The target was a nucleotidyltransferase domain-containing protein from Halobacteria.

Target sequence: MRLSETNLRRLRDLCLEHYREEESNIRSIILYGGAAKNFVGDEHEPGDFDLNVFFSDQASISSTHGRPEIIGEYDDLEVEVMRNRVPDGMSVRQYVEAQDSKRWRRIREEPIVCIYPGIKRETWE

Starting minibinder: DDDDDDEESYYQQVLLQAWQVIKKKRGDPEFIKKVQSLLDQGKISEEQKERLMKVLFAAFESALKKKEKQ

Predicted starting complex, target first:
Amino acid sequence: MRLSETNLRRLRDLCLEHYREEESNIRSIILYGGAAKNFVGDEHEPGDFDLNVFFSDQASISSTHGRPEIIGEYDDLEVEVMRNRVPDGMSVRQYVEAQDSKRWRRIREEPIVCIYPGIKRETWE
Amino acid sequence: DDDDDDEESYYQQVLLQAWQVIKKKRGDPEFIKKVQSLLDQGKISEEQKERLMKVLFAAFESALKKKEKQ
Repeated sequence: MRLSETNLRRLRDLCLEHYREEESNIRSIILYGGAAKNFVGDEHEPGDFDLNVFFSDQASISSTHGRPEIIGEYDDLEVEVMRNRVPDGMSVRQYVEAQDSKRWRRIREEPIVCIYPGIKRETWE
Repeated sequence: DDDDDDEESYYQQVLLQAWQVIKKKRGDPEFIKKVQSLLDQGKISEEQKERLMKVLFAAFESALKKKEKQ
């Protein structure tokens, strides 16, 4: 099964609804993991939907520093979010490149798809 | 695991503190020394210090050039 842009828009909308009180502070939503690989051409079927949500420094939301938050389900698969507060004056790409954990090292080496504010491959915002 | 979570949280705190110093001291020729001192106090690995120095100063130079064009 191949993920379509329609699927990505529905994932985006689920995420935006979950964070609706902070929507104006969302800089981007990034799909990664198996679902991102599937969208860009890999025939691997995803076991879940993994999202990184990047908030402006003015958001009242904290960065995730543990297990992802499960925000709901789509197509009977869990949608999991890592929250990130990006410091004022820093781009999302610069913020990501500054990270140094097992998770971030892996994420930087694998495909990503921006799904908010628009759908675009291999970009952070 | 739990240890990884604590280490990542602490690393994030050091990253944010260093960026605040850079933002506050932009244009100060001695701010590099102050950022280096802060990173040394942060008790993070040498590899992590190198990464932060590289990326944070690249971000600072981008911001400085943007200000000069305005």

Every structure and effect on binding described here is a model's prediction, plausible but never measured.

## Round 1: E8→M and Q48→R

Mutating the binder with E8→M in helix 1 and Q48→R in helix 3 was predicted to impair binding. Neither the starting design nor the variant could be placed reliably on the target, so contacts offered no explanation. The starting design remained the current lead.

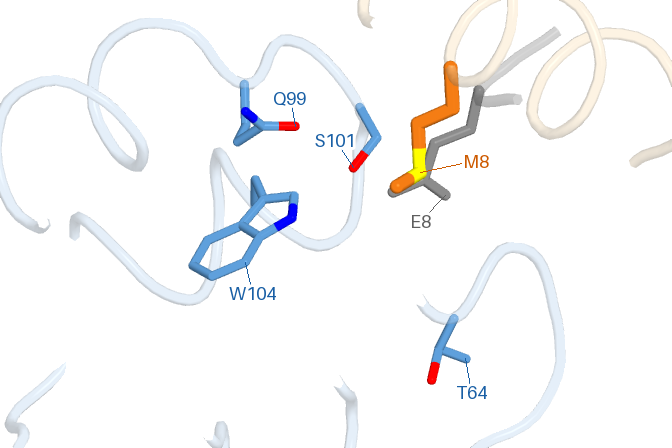
Binder E8→M near target Q99, S101 and W104, with the old side chain in gray, the new one in orange and target residues in blue. The close-ups each come from a single predicted structure, whose polar contacts are dashed; the text counts only contacts that most of the models share.

## Round 2: L16→H and K54→R

L16→H in helix 1 with K54→R in helix 3 outperformed the start in silico and became the current lead. The binder now had a defined pose, with H16 against target P87, while R54 made no lasting contact. A flat ring can rest well on proline, which suggested a role for H16, but neither mutation was tested alone.

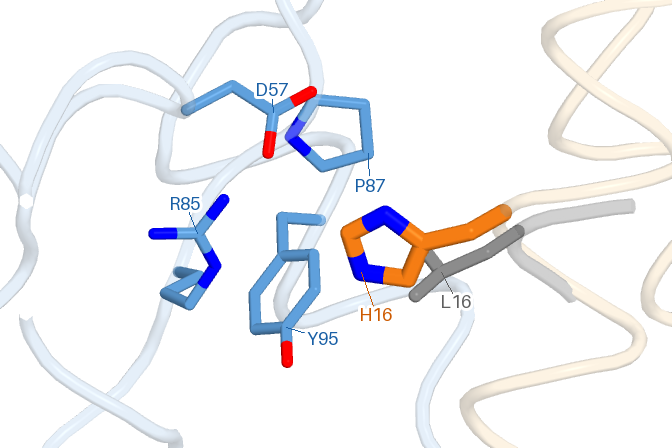
Binder L16→H with target D57, R85, P87 and Y95.

## Round 3: E8→H and V55→I

The pair E8→H and V55→I ranked far worse than the current lead. Binder E8 had grazed target S101, R103 and W104, and V55, in helix 3, had packed against target E97 and A98. The variant had no reliable pose. Losing an acid near R103 or crowding A98 with a larger side chain could each have been responsible.

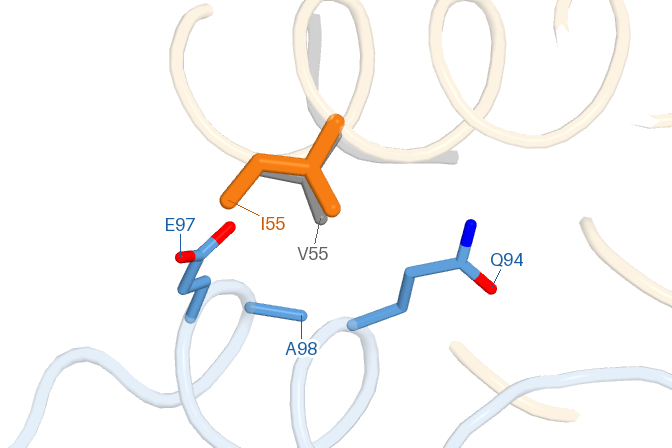
Binder V55→I with target Q94, E97 and A98.

## Round 4: L15→M and W19→Y

Two helix 1 mutations, L15→M and W19→Y, were predicted to bind much worse together. Binder L15 had leaned on target A98, while W19 had covered target P87, G89 and M90 and hydrogen-bonded to the backbone of D88. The model could no longer settle on a pose. Tyrosine's smaller ring and differently placed donor may have suited this loop poorly, though M15 could also have contributed.

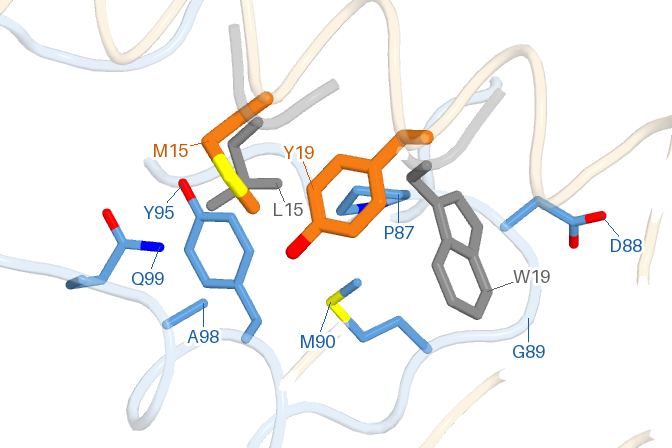
Binder W19→Y and L15→M, overlaid on the earlier design's pose, with target P87 to M90, Y95 and A98.

## Round 5: W19→F

On its own, W19→F was computed to be strongly unfavorable, and the pose became uncertain. Phenylalanine offers less surface to target P87, G89 and M90 and has no ring NH for the D88 backbone. An aromatic ring alone was apparently not enough here.

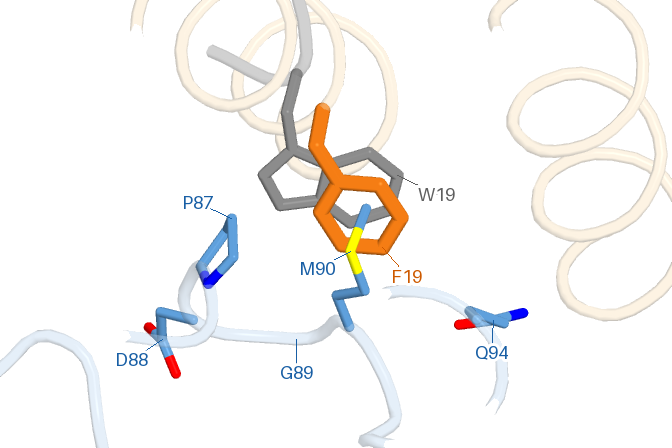
Binder W19→F with target P87, D88, G89 and M90.

## Round 6: D5→E

D5→E, early in helix 1, left predicted binding essentially unchanged and was not kept. Binder D5 had rested on target H65, and the longer glutamate also reached G66. The charge was the same, and the added contact seemed to matter little.

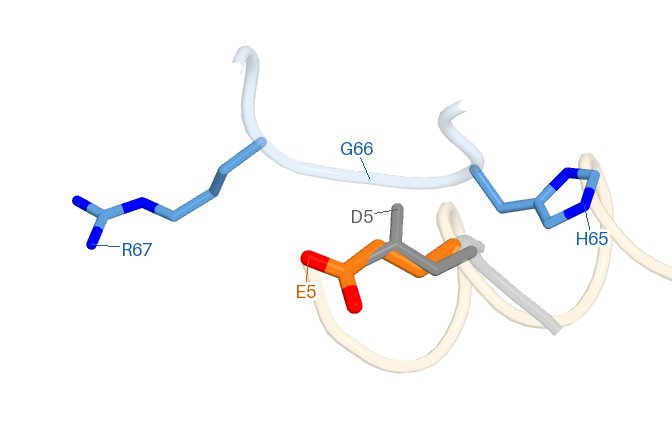
Binder D5→E with target H65, G66 and R67.

## Round 7: S9→R

S9→R in helix 1 was predicted to improve binding and was carried into the current lead. Both serine and arginine packed against target H65, and binder K23 lost its hydrogen bond to the target's D88 backbone. The contacts did not readily explain the gain, although arginine's long chain and flat tip may have covered the histidine more fully.

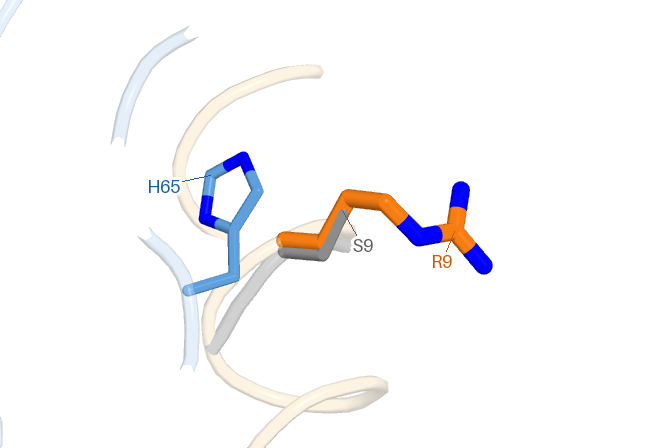
Binder S9→R with target H65.

## Round 8: Y11→I and V55→I

Combining Y11→I with V55→I underperformed badly in silico, leaving no dependable pose. Binder Y11, in helix 1, had hydrogen-bonded to the backbone of target A98 and lain against Q99 and D100. Isoleucine has neither the hydroxyl nor the ring for that role. V55 had packed on the same stretch of the target, at E97 and A98, so either mutation might have disturbed it.

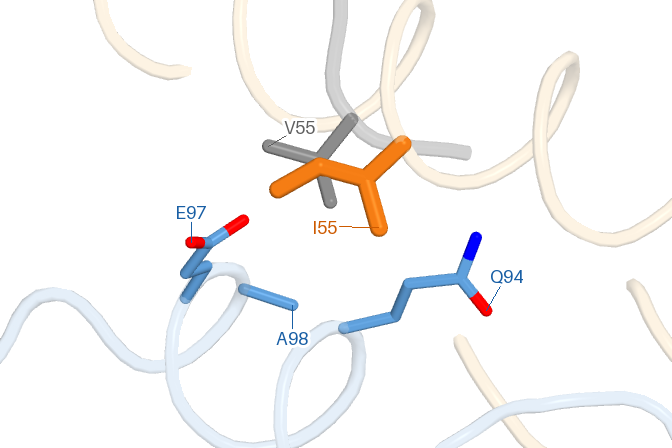
Binder V55→I with target Q94, E97 and A98.

## Round 9: S62→T

The helix 3 mutation S62→T ranked far worse. Serine and threonine both only brushed target Q94, so the contacts did not account for the drop. Threonine's branched side chain is less comfortable in a helix, which may have played a part.

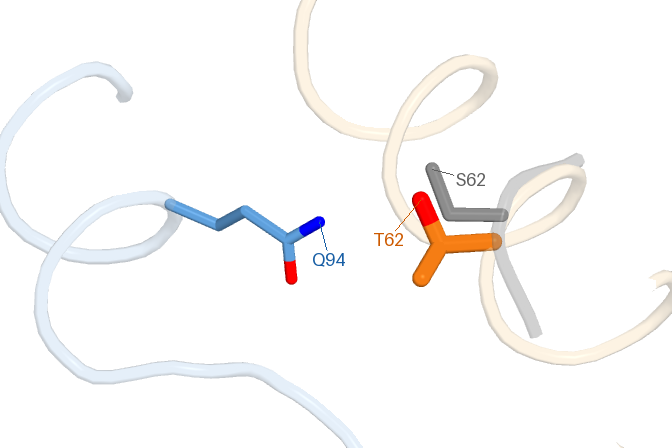
Binder S62→T with target Q94.

## Round 10: E8→M and L56→V

E8→M with L56→V was predicted to impair binding severely. In the current lead, binder E8 formed a salt bridge with target R103, and L56, in helix 3, packed against target M90. The variant could not be placed with confidence. Methionine cannot pair with a charge and valine has less reach than leucine, so both were plausible causes.

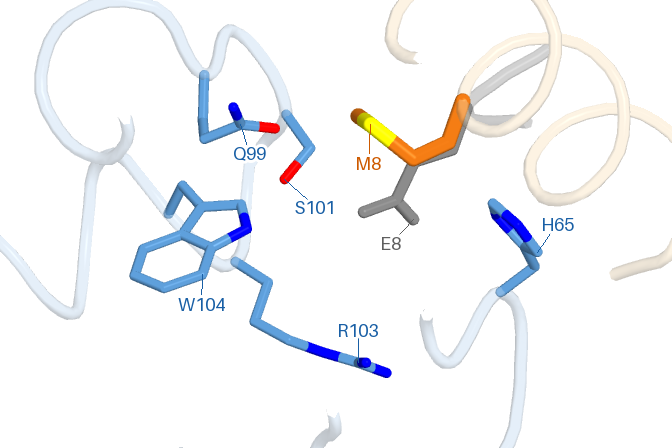
Binder E8→M with target H65, Q99, S101, R103 and W104.

## Round 11: L15→M and R51→N

Together, L15→M and R51→N were computed to be highly unfavorable, and no clear pose remained. Binder L15 had lightly touched target P87, M90, A98 and Q99. R51, in helix 3, had formed salt bridges with target E97 and D100, hydrogen-bonded to the E97 backbone and packed on A98 and D100, despite the like charge of target R108 nearby. Short, neutral asparagine seemed a poor match for this acidic patch, but its effect could not be separated from that of M15.

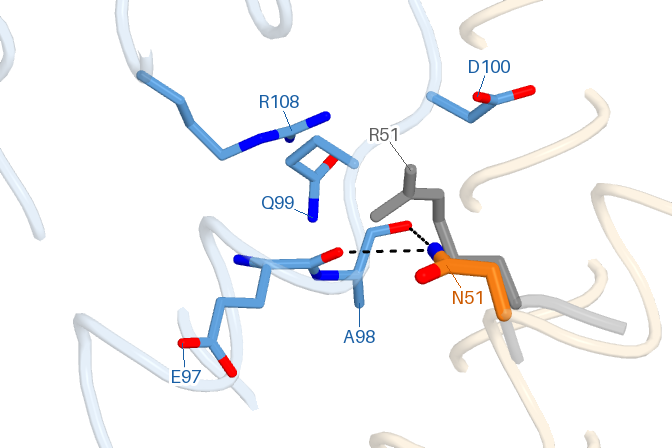
Binder R51→N with target E97, A98, D100 and R108.

## Round 12: D4→E and Q12→N

With D4→E and Q12→N, both in helix 1, the design was predicted to bind far better and became the current lead. Binder D4 had made no persistent contact, whereas the longer E4 formed a salt bridge with target K102. N12 kept glutamine's packing on target H65 and its hydrogen bonds to Y95 and Q99.

Elsewhere, binder E8 gained packing on target S101 and a hydrogen bond to W104, and H16 gained packing on target R85. The shorter amide may have let the helix sit closer while E4 secured its end, but the two mutations were only tested together.

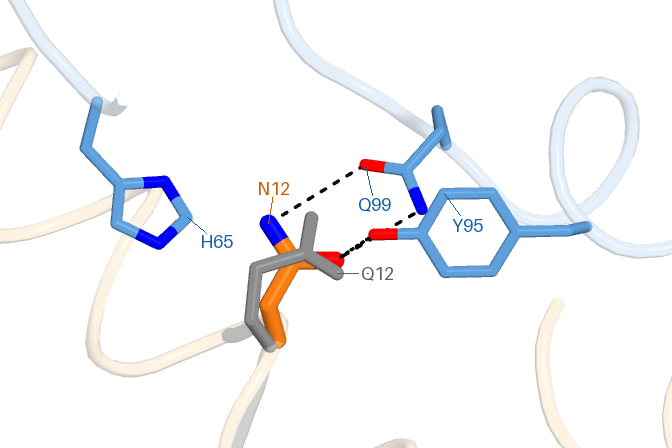
Binder Q12→N with target H65, Y95 and Q99.

## Round 13: Y11→H and H16→Q

Y11→H with H16→Q ranked far below the current lead and lost its defined pose. Binder Y11 had hydrogen-bonded to the target's A98 backbone, while H16 had bonded to the R85 backbone and packed on R85 and P87. Both replacements can form hydrogen bonds, but histidine is shorter than tyrosine and glutamine has no ring. Reach or shape may therefore have mattered at one or both positions.

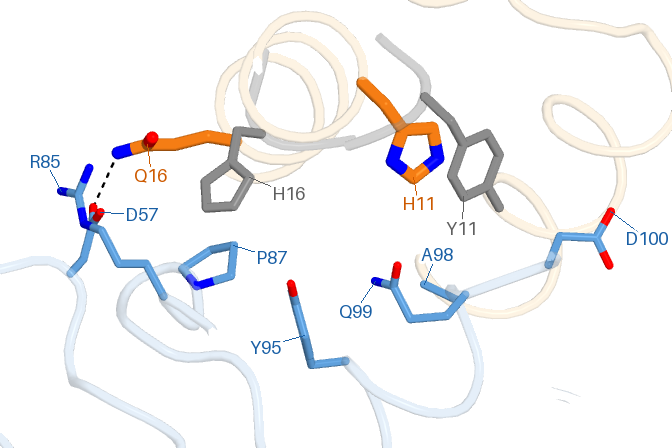
Binder H16→Q and Y11→H with target R85, P87, A98, Q99 and D100.

## Round 14: R9→K and Y11→I

R9→K with Y11→I was predicted to bind much worse. Binder K9 still rested on target H65, but I11 only skimmed target A98 and D100, without tyrosine's backbone hydrogen bond or its packing on Q99.

Binder E4 gained a hydrogen bond to the target's K102 backbone and E8 gained one to S101, while target M90 packed against binder L15 in place of L56. These shifts apparently did not compensate. Position 11 showed the clearer loss, though K9 may have shared the cost.

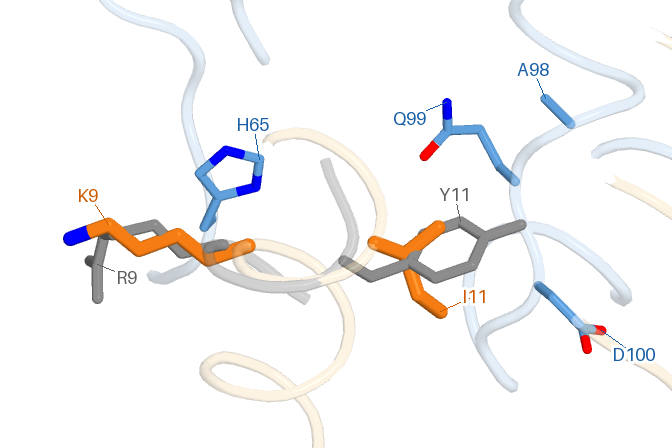
Binder Y11→I and R9→K with target H65, A98, Q99 and D100.

## Round 15: R51→N and A59→E

The helix 3 pair R51→N and A59→E underperformed by a wide margin in silico, with no trustworthy pose. Binder R51 had made a salt bridge with target D100 and a hydrogen bond to the E97 backbone, and A59 had sat against target Q94. The variant removed a positive charge and added a larger, negative side chain near an acidic surface, and either change could have hurt.

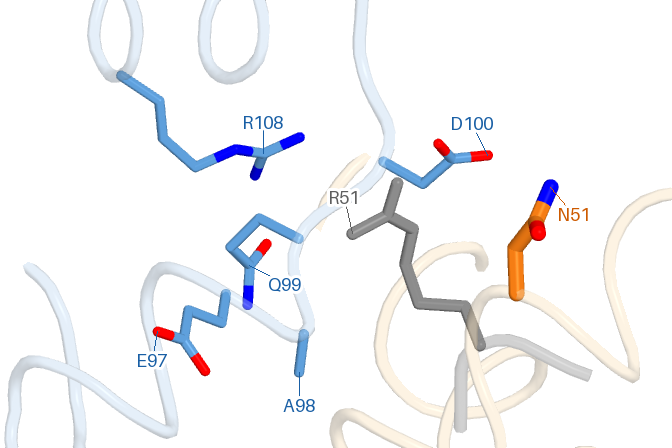
Binder R51→N, overlaid on the earlier design's pose, with target E97, A98, D100 and R108.

## Round 16: L15→F

L15→F alone was computed to be very unfavorable. Leucine had packed on target P87 and Y95, and phenylalanine added M90 and A98, while binder Q48 gained a hydrogen bond to target D100. However, hydrogen bonds were lost from binder E8 to target W104, from N12 to Y95, and from H16 to the R85 backbone. The bulky ring probably nudged helix 1 out of position, trading polar contacts for packing.

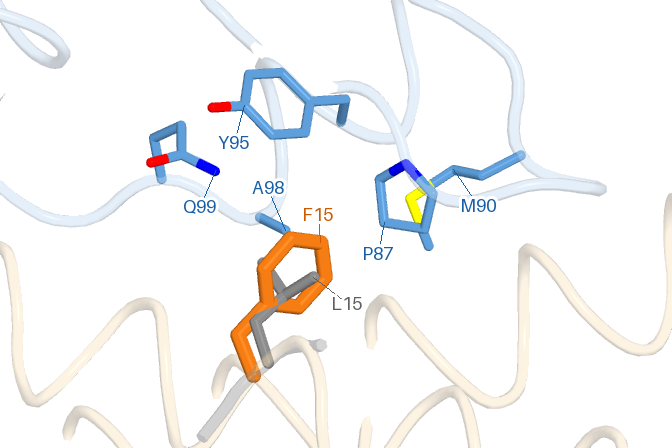
Binder L15→F with target P87, M90, Y95, A98 and Q99.

## Round 17: R9→K

By itself, R9→K ranked worse than the current lead. Lysine kept the charge and the contact with target H65. Since serine had also ranked below arginine, the flat guanidinium group may have been what suited the histidine. The drop was smaller than in round 14, suggesting that Y11→I had carried its own cost there.

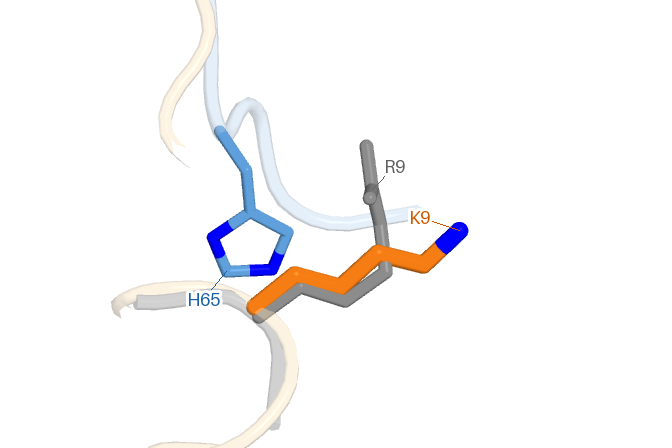
Binder R9→K with target H65.

## What the predictions favored

The best design came from round 12 and carried D4→E, S9→R, Q12→N, L16→H and K54→R. It had a confidently modelled interface and was predicted to bind far better than the start.

Final sequence: DDDEDDEERYYNQVLHQAWQVIKKKRGDPEFIKKVQSLLDQGKISEEQKERLMRVLFAAFESALKKKEKQ

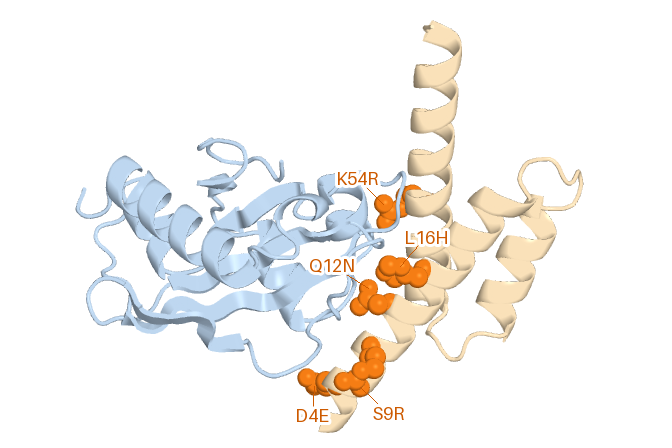
The whole final complex, with the target in pale blue, the binder in pale orange and side chains that differ from the start as orange spheres.

Binder helix 1 carried most of the interface. At its start, the predictions favored glutamates at 4 and 8, facing target K102 and R103, and arginine at 9 against target H65, while position 5 accepted either acid. Further along, they favored tyrosine at 11 for the target's A98 backbone, a short amide at 12 for Y95 and Q99, leucine at 15 and histidine at 16 around P87, and tryptophan at 19 over the P87 to M90 loop.

In helix 3, the favored design placed R51 by target E97 and D100, V55 on E97 and A98, L56 on M90, and the small A59 by Q94. Support for these residues, as for those at 4, 8, 12 and 16, came only from paired mutations.

Single mutations argued against phenylalanine at 15 or 19, lysine at 9 and threonine at 62. Overall, the predictions favored matched charges and side chains sized to preserve hydrogen bonds, especially to the target's backbone, over extra hydrophobic bulk.